# Mutating a nanobody against a stress-response barrel protein

The target is a bacterial stress-response A/B barrel domain-containing protein.

Target sequence: MIKHLVLFQFKEPKLKALDEAAAQLKALLGVVPSLRSMEVGVDFVKSERSMDLSLIATFDDEAGLEAYIHHPAHQEVATFIKAHALLSKACDYQF

Starting nanobody, numbered sequentially along the chain: EVQLVESGGGLVQPGGSLRLSCAASGRTSSIYSVGWFRQAPGQEREFVALILLSNGATDYSDSAKGRFTISRDNAKNTVYLQMNSLKPEDTGVYFCAARERDSDDLSYWGQGTQVTVSS

Predicted structure:
Amino acid sequence: MIKHLVLFQFKEPKLKALDEAAAQLKALLGVVPSLRSMEVGVDFVKSERSMDLSLIATFDDEAGLEAYIHHPAHQEVATFIKAHALLSKACDYQF
Amino acid sequence: EVQLVESGGGLVQPGGSLRLSCAASGRTSSIYSVGWFRQAPGQEREFVALILLSNGATDYSDSAKGRFTISRDNAKNTVYLQMNSLKPEDTGVYFCAARERDSDDLSYWGQGTQVTVSS
């Protein structure tokens, strides 16, 4: 299986945008066929080394992860996040 | 940049076949994957199939499995969608789209090619 972890940092003002991004990401479960699980969290430590929001998603294989990225529902969420994010970093691994 | 051009659409009878082409030009070495999508009037765009260009791994929607085959010719910078056993519900505009390795979304889209399946 594949784990897809992404960390985001958002532009200010960000509280509403983080809540909306989290809701949109969670809503992808059951909509994107290849998406096996989705966990989304908003950071609470808020230190200099903290990111603002994380997702952890799982897929059966790399093609399933790619299908998620290509999926129109995901593309709508990605457009929203891109408008609000300063940066993102990803880690994709087998487990 | 990258440009994508679809071709091969047309009118076909139910049970017929079409092969769509997605020709890429420009800075094509940055492309990681190519997907096919379709959209009927009044419907949301739906995923059909994808291929990873590095290793040829593929994924298909439930409606495409067993009838459609995605393939590539890296020398021609072209991705194909072979569509067999076509049904009226396959009617729509077919788009190809490409993702770059360092992007988290689809960076490039073609203009689309019409596929019509009717008697």
């Amino acid at each position: 299986m594949i784990k897809h972890l992404v960390l985001f940092q958002f532009k200010e003002p960000k509280l509403k945008a983080l809540d909306e991004a989290a809701a949109q990401l969670k809503a992808l479960l059951g909509v994107v066929p290849s998406l096996r699980s989705m966990e989304v969290g908003v950071d609470f430590v808020k230190s200099e080394r903290s990111m603002d929001l994380s997702l952890i998603a799982t897929f059966d294989d790399e093609a399933g992860l790619e299908a998620y990225i290509h999926h129109p529902a995901h593309q709508e969420v990605a457009t929203f996040i891109k408008a609000h994010a300063l940066l993102s970093k990803a880690c994709d691994y087998q487990f | 940049e990258v440009q994508l051009v679809e071709s091969g659409g047309g009118l076909v009878q139910p049970g017929g076949s079409l092969r769509l082409s997605c020709a890429a030009s420009g800075r094509t070495s940055s492309i990681y994957s190519v997907g096919w999508f379709r959209q009927a009037p009044g419907q949301e765009r739906e995923f059909v199939a994808l291929i990873l260009l590095s290793n040829g791994a593929t994924d298909y929607s439930d409606s495409a499995k067993g009838r459609f085959t995605i393939s590539r010719d890296n020398a021609k910078n072209t991705v194909y969608l072979q569509m067999n056993s076509l049904k009226p519900e396959d009617t729509g505009v077919y788009f190809c789209a490409a993702r770059e390795r360092d992007s988290d979304d689809l960076s490039y889209w073609g203009q689309g090619t019409q596929v019509t399946v009717s008697s």

Every structure and outcome here is a computed prediction, and none comes from a binding measurement.

## 1. D59→N

The nanobody's D59, in the CDR2 loop, rests against A63 and A67 on a target helix. With asparagine there, the modelled interaction gets stronger, and this mutant becomes the best design so far. N59 touches the same alanines. The gain probably comes from keeping the shape while shedding a negative charge near the target's acidic E62 and E66.

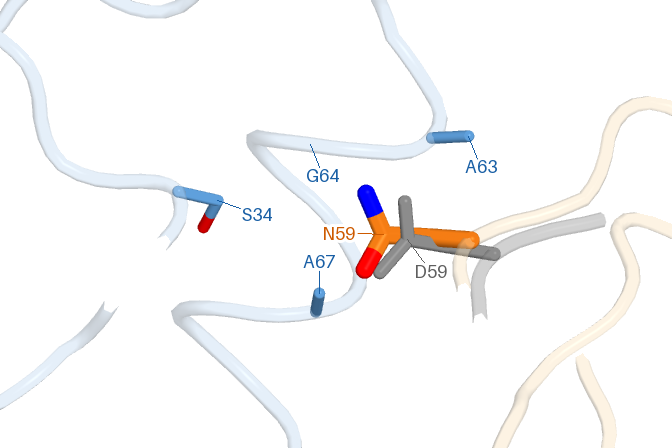
D59→N beside target S34, A63, G64 and A67, with the old side chain gray, the new one orange and target residues blue. Each close-up shows one of several predicted models, with close polar atoms joined by dashes; the discussion ignores those that don't recur across predictions.

## 2. T58→F

Next door in CDR2, T58 only grazes the target's A63. The phenylalanine mutant ranks lower, so threonine stays. The ring hardly reaches A63 either, although the nanobody's L50 now does. This position seems poorly placed to use extra bulk.

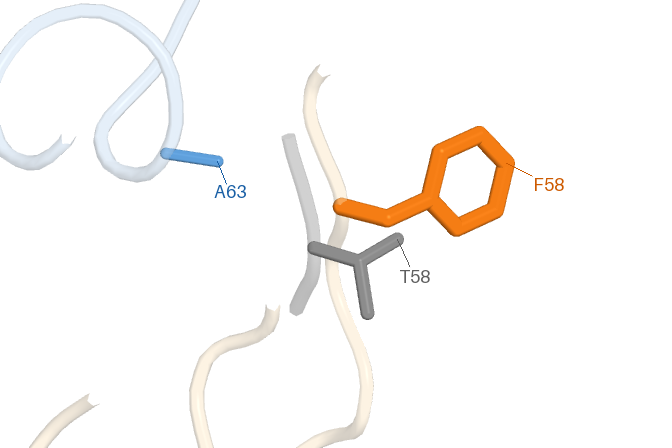
T58→F with target A63.

## 3. R99→Y

R99, in CDR3, forms a salt bridge with target E66 and lies against I69. Tyrosine ranks far lower, and no reliable binding arrangement emerges. Losing the charge pair may contribute, or the ring and its hydroxyl may fit badly in these surroundings.

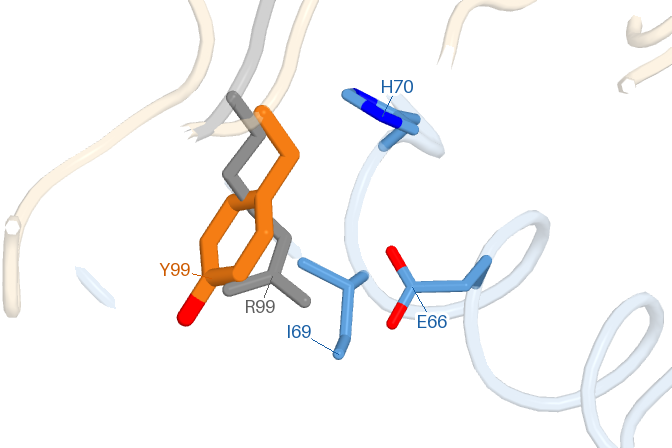
R99→Y with target E66, I69 and H70.

## 4. N59→S

Serine shortens the side chain that spans target A63 and A67. The modelled interaction weakens. S59 reaches only A63, and despite some new contacts elsewhere, the nanobody's D105 loses its salt bridge to target K82. Asparagine's length appears useful for covering both alanines.

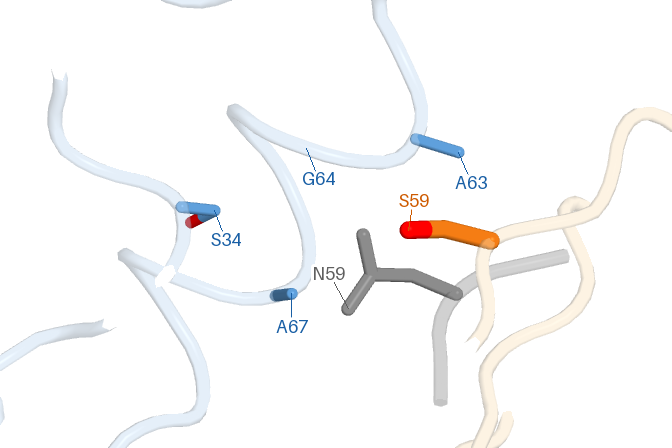
N59→S near target S34, A63, G64 and A67.

## 5. L50→W

L50 in CDR2 sits against target E66, A67 and H70. Swapping it for tryptophan lowers the ranking. W50 keeps those partners and adds A63, but framework residue F37 loses target H70 and P72, while F47 moves from A67 to P72. The large ring likely gains its contact at its neighbors' expense.

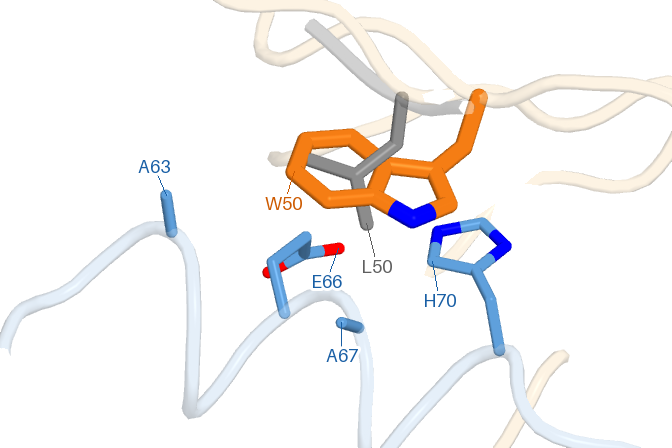
L50→W with target A63, E66, A67 and H70.

## 6. L52→K

In the best design so far, CDR2's L52 leans on target E62 and E66. Lysine makes the modelled interaction weaker. It does form a salt bridge with E62, but the nanobody shifts: its L50 leaves target A67 and H70, and its N59 leaves A67. The new charge pair apparently cannot repay that lost packing.

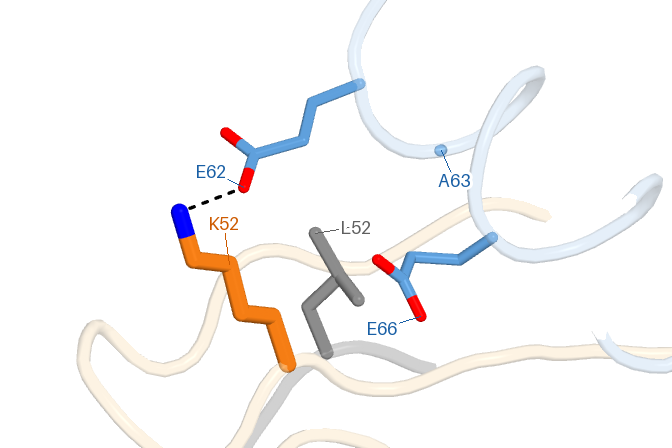
L52→K beside target E62, A63 and E66.

## 7. L50→Y

Tyrosine replaces the leucine touching target E66, A67 and H70. This mutant falls far down the ranking and cannot be placed with confidence. Both aromatics tried here trail leucine, suggesting that rigid rings fit poorly. Size alone cannot explain it, since the larger tryptophan fares less badly.

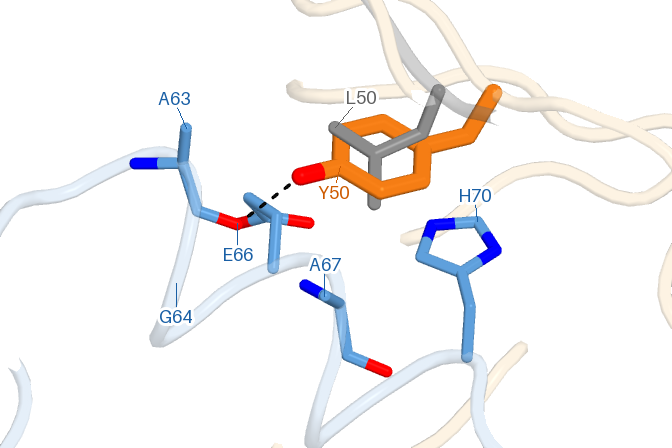
L50→Y among target A63, G64, E66, A67 and H70.

## 8. S33→H

S33, in CDR1, hydrogen-bonds to both E66 and H70 of the target. With histidine, the design ranks much lower and has no dependable pose. Histidine can form hydrogen bonds too, but its ring probably cannot fit where the small hydroxyl does.

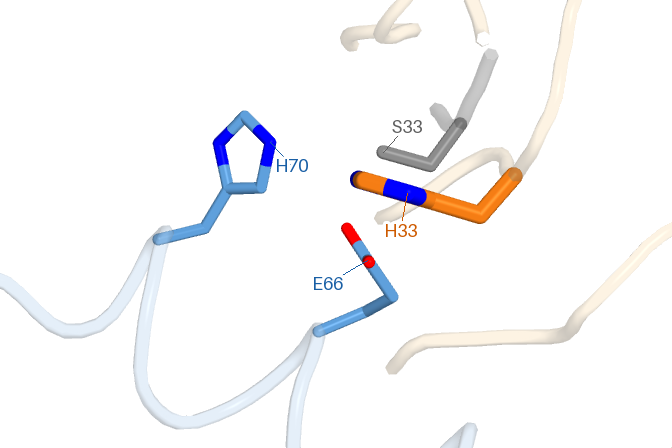
S33→H with target E66 and H70.

## 9. N59→H and R99→L

This pair replaces N59, which covers target A63 and A67, and R99, which pairs with E66 and touches I69. The ranking drops sharply, leaving no trustworthy complex. A ring at 59 might crowd the helix, and leucine cannot make a salt bridge, but either mutation could be responsible.

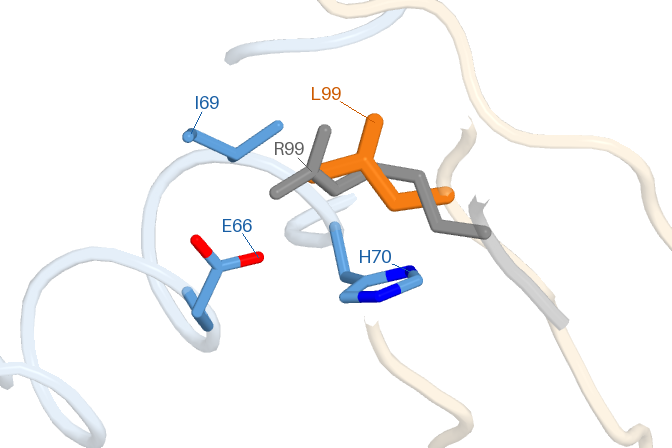
R99→L near target E66, I69 and H70.

## 10. S33→G and G35→N

Both mutations lie in CDR1, where S33 bonds to target E66 and H70, and G35 just brushes H70. The mutant ranks far lower, with its placement uncertain. It loses a hydroxyl and adds bulk where there may be little room, and the two effects cannot be separated.

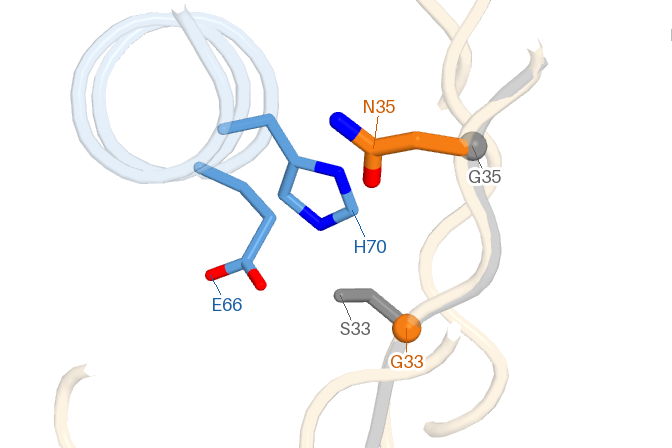
S33→G and G35→N laid onto the earlier design's pose, with target E66 and H70.

## 11. L52→V and L106→D

L52 contacts target E62 and E66, while L106 in CDR3 contacts H70. Changing both weakens the modelled interaction. V52 now touches A63 instead, and D106 trades H70 for a salt bridge with K82. The lost leucine packing may outweigh the new charge pair, though neither mutation is tested alone.

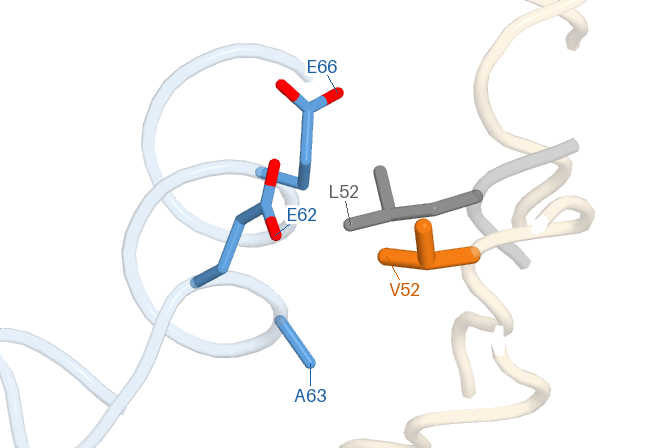
L52→V with target E62, A63 and E66.

## 12. L106→F

Here the leucine against target H70 becomes a larger hydrophobic residue. Phenylalanine ranks far below the best design so far, and no convincing pose is found. The ring may be too bulky for this spot, but there are no contacts to confirm that.

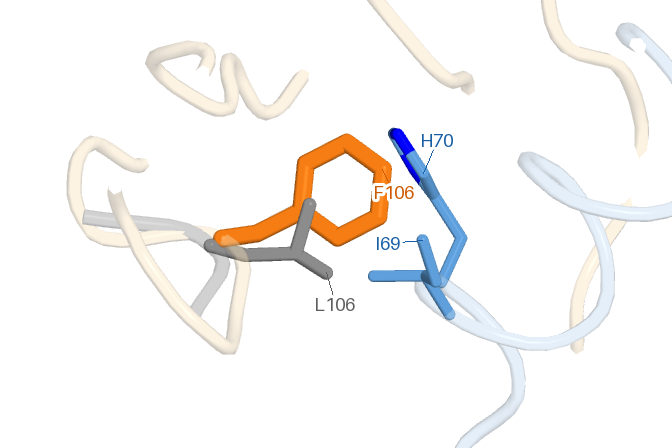
L106→F overlaid on the earlier design's pose, near target I69 and H70.

## 13. S33→Q

Glutamine offers a longer polar side chain in place of the serine bonded to target E66 and H70. The design ranks much lower and lacks a reliable pose. As with histidine, polarity is not enough, so serine's short reach probably matters.

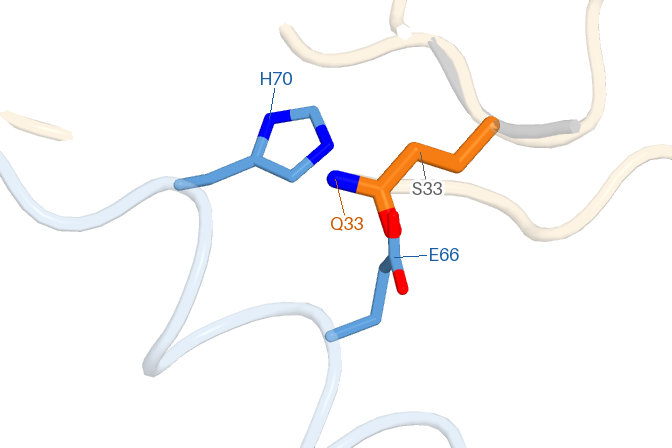
S33→Q placed on the earlier design's pose, beside target E66 and H70.

## 14. Y32→S

Y32 in CDR1 hydrogen-bonds to target E62 and lies against E66. Serine sends the ranking steeply down, and the nanobody's position becomes unclear. It keeps a hydroxyl, but presumably can neither reach E62 nor replace the ring's packing.

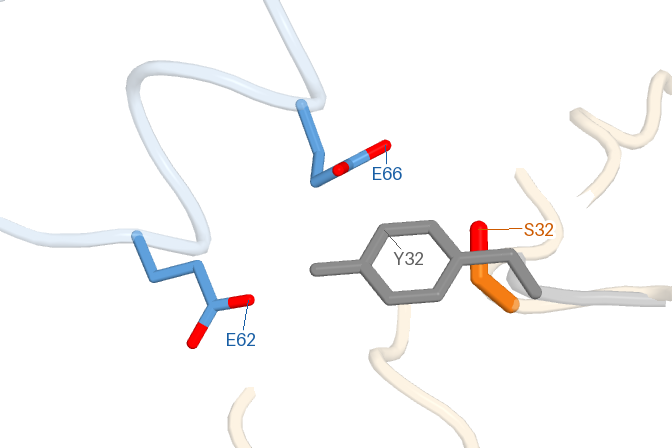
Y32→S with target E62 and E66.

## 15. G35→M and L52→Q

G35 makes only glancing contact with target H70, and L52 rests on E62 and E66. The double mutant ranks far lower, without a credible bound structure. Both mutants that enlarge G35 fare badly, hinting at tight space, but each carries a second mutation that could be the cause.

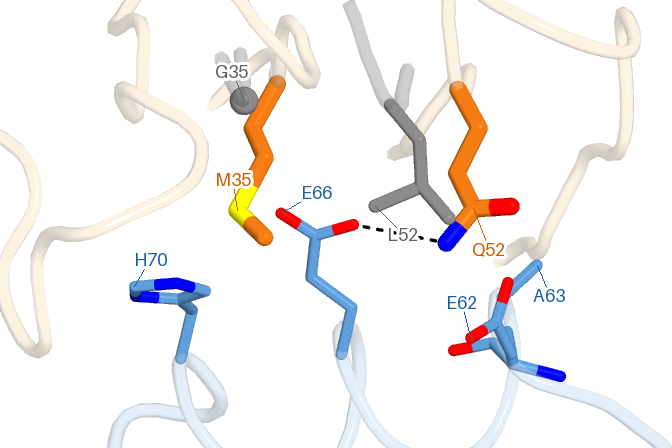
L52→Q and G35→M with target E62, A63, E66 and H70.

## 16. Y32→D

Aspartate replaces the tyrosine that meets target E62 and E66. It ranks much lower, and no pose can be trusted. A negative charge should be unwelcome beside two glutamates, but neutral serine also fares badly, so losing tyrosine's ring and reach may be enough.

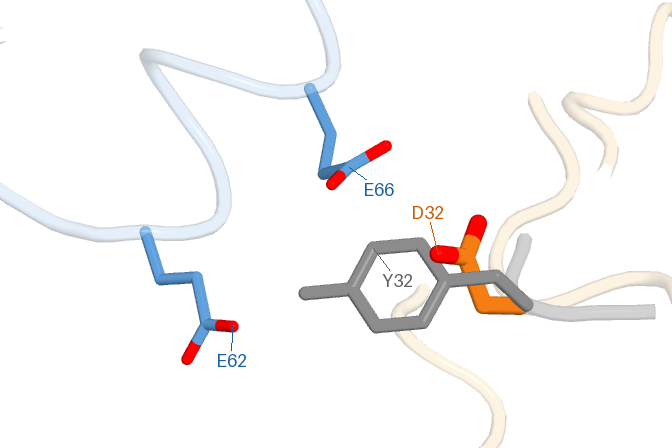
Y32→D beside target E62 and E66.

## 17. A57→I

A57 in CDR2 sits at the edge of contact with target A63. With isoleucine, the modelled interaction gets weaker. Yet I57 now presses on A63, as do the nanobody's L50 and L52. These contacts do not explain the drop.

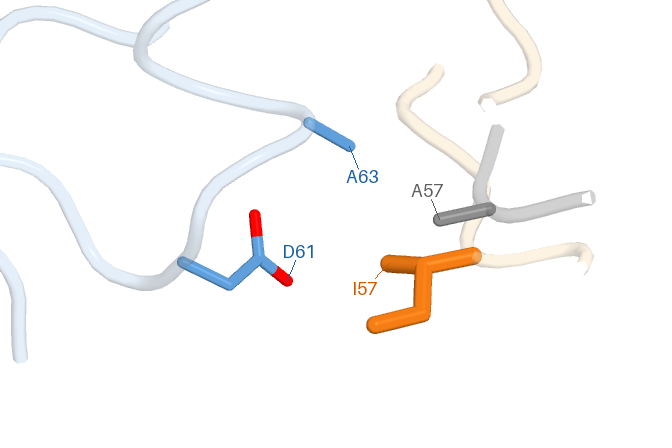
A57→I near target D61 and A63.

## 18. L52→I and R99→F

L52 touches target E62 and E66, while R99 pairs with E66 and contacts I69. Together, the mutations rank far higher and give a new best design so far.

I52 packs against target A63 and E66, and F99 against H70. The nanobody's R101 gains a salt bridge to E62, its Y32 adds packing on E62, and its F47 reaches H71. In exchange, its S33 loses the bond to H70, and its L50 leaves A67 and H70.

Ring packing and a different salt bridge plausibly outweigh the losses, but the credit belongs to the pair. The contrast with R99→Y could reflect either tyrosine's hydroxyl or the different residue at 52.

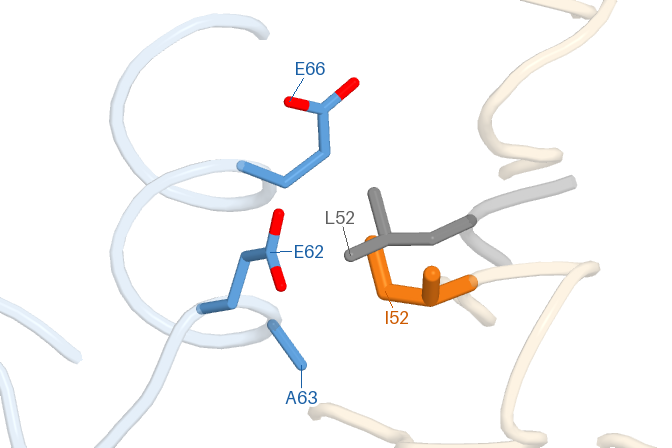
L52→I with target E62, A63 and E66.

## 19. N59→D and F99→R

N59 covers target A63 and A67, and F99 lies on H70. Restoring both starting residues while keeping I52 makes the modelled interaction much weaker. D59 touches the same alanines and R99 regains its bridge to target E66, but I52 loses A63. Isoleucine alone thus seems insufficient, though the two reversions cannot be weighed separately.

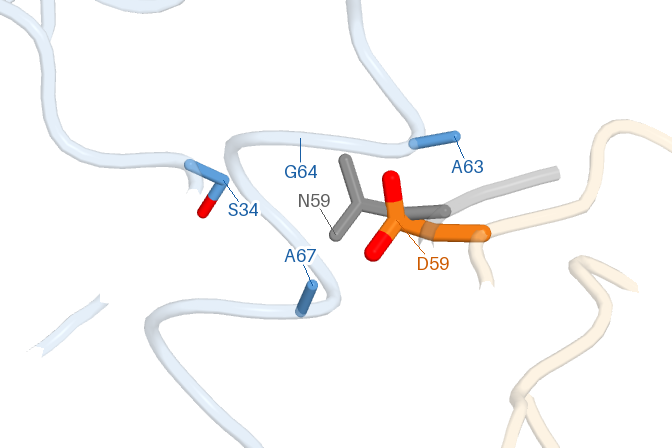
N59→D near target S34, A63, G64 and A67.

## The best design

Mutant 18 is the best overall, carrying L52→I, D59→N and R99→F. It ranks far above the starting nanobody, and its interface is predicted with confidence.

Final sequence: EVQLVESGGGLVQPGGSLRLSCAASGRTSSIYSVGWFRQAPGQEREFVALIILSNGATNYSDSAKGRFTISRDNAKNTVYLQMNSLKPEDTGVYFCAAFERDSDDLSYWGQGTQVTVSS

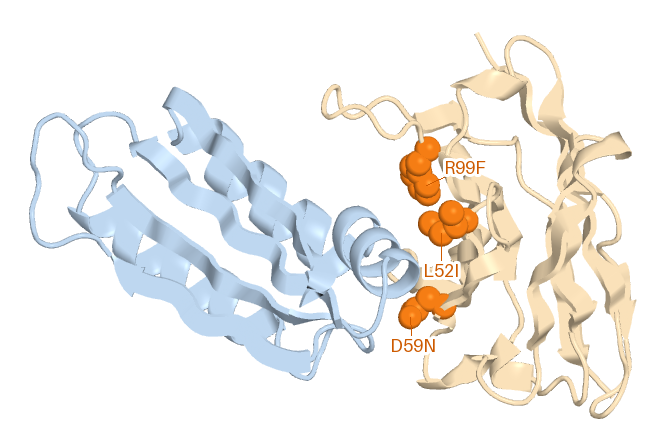
The final complex, with the target pale blue, the nanobody pale orange and side chains that differ from the start as orange spheres.

## What this target wants

The predictions favor a close fit along the target's helical surface from E62 to P72. In CDR1, they favor tyrosine at 32 to bond with target E62, and a small serine at 33 to bond with E66. In CDR2, they favor leucine at 50 against E66, a neutral asparagine at 59 across A63 and A67, and isoleucine at 52 in combination with CDR3's F99, which covers target H70.

Framework residues F37 and F47 add aromatic packing over target A67 and H70 to P72. The nanobody's R101 and D105 pair with target E62 and K82, although none of these four nanobody positions is varied.

The predictions argue against shrinking Y32, enlarging S33, putting rings at 50, 58 or 106, and adding bulk at 57 or, less certainly, at 35. They also caution against trading packing for charge pairs: the K52 and D106 mutants both gain salt bridges and still rank lower.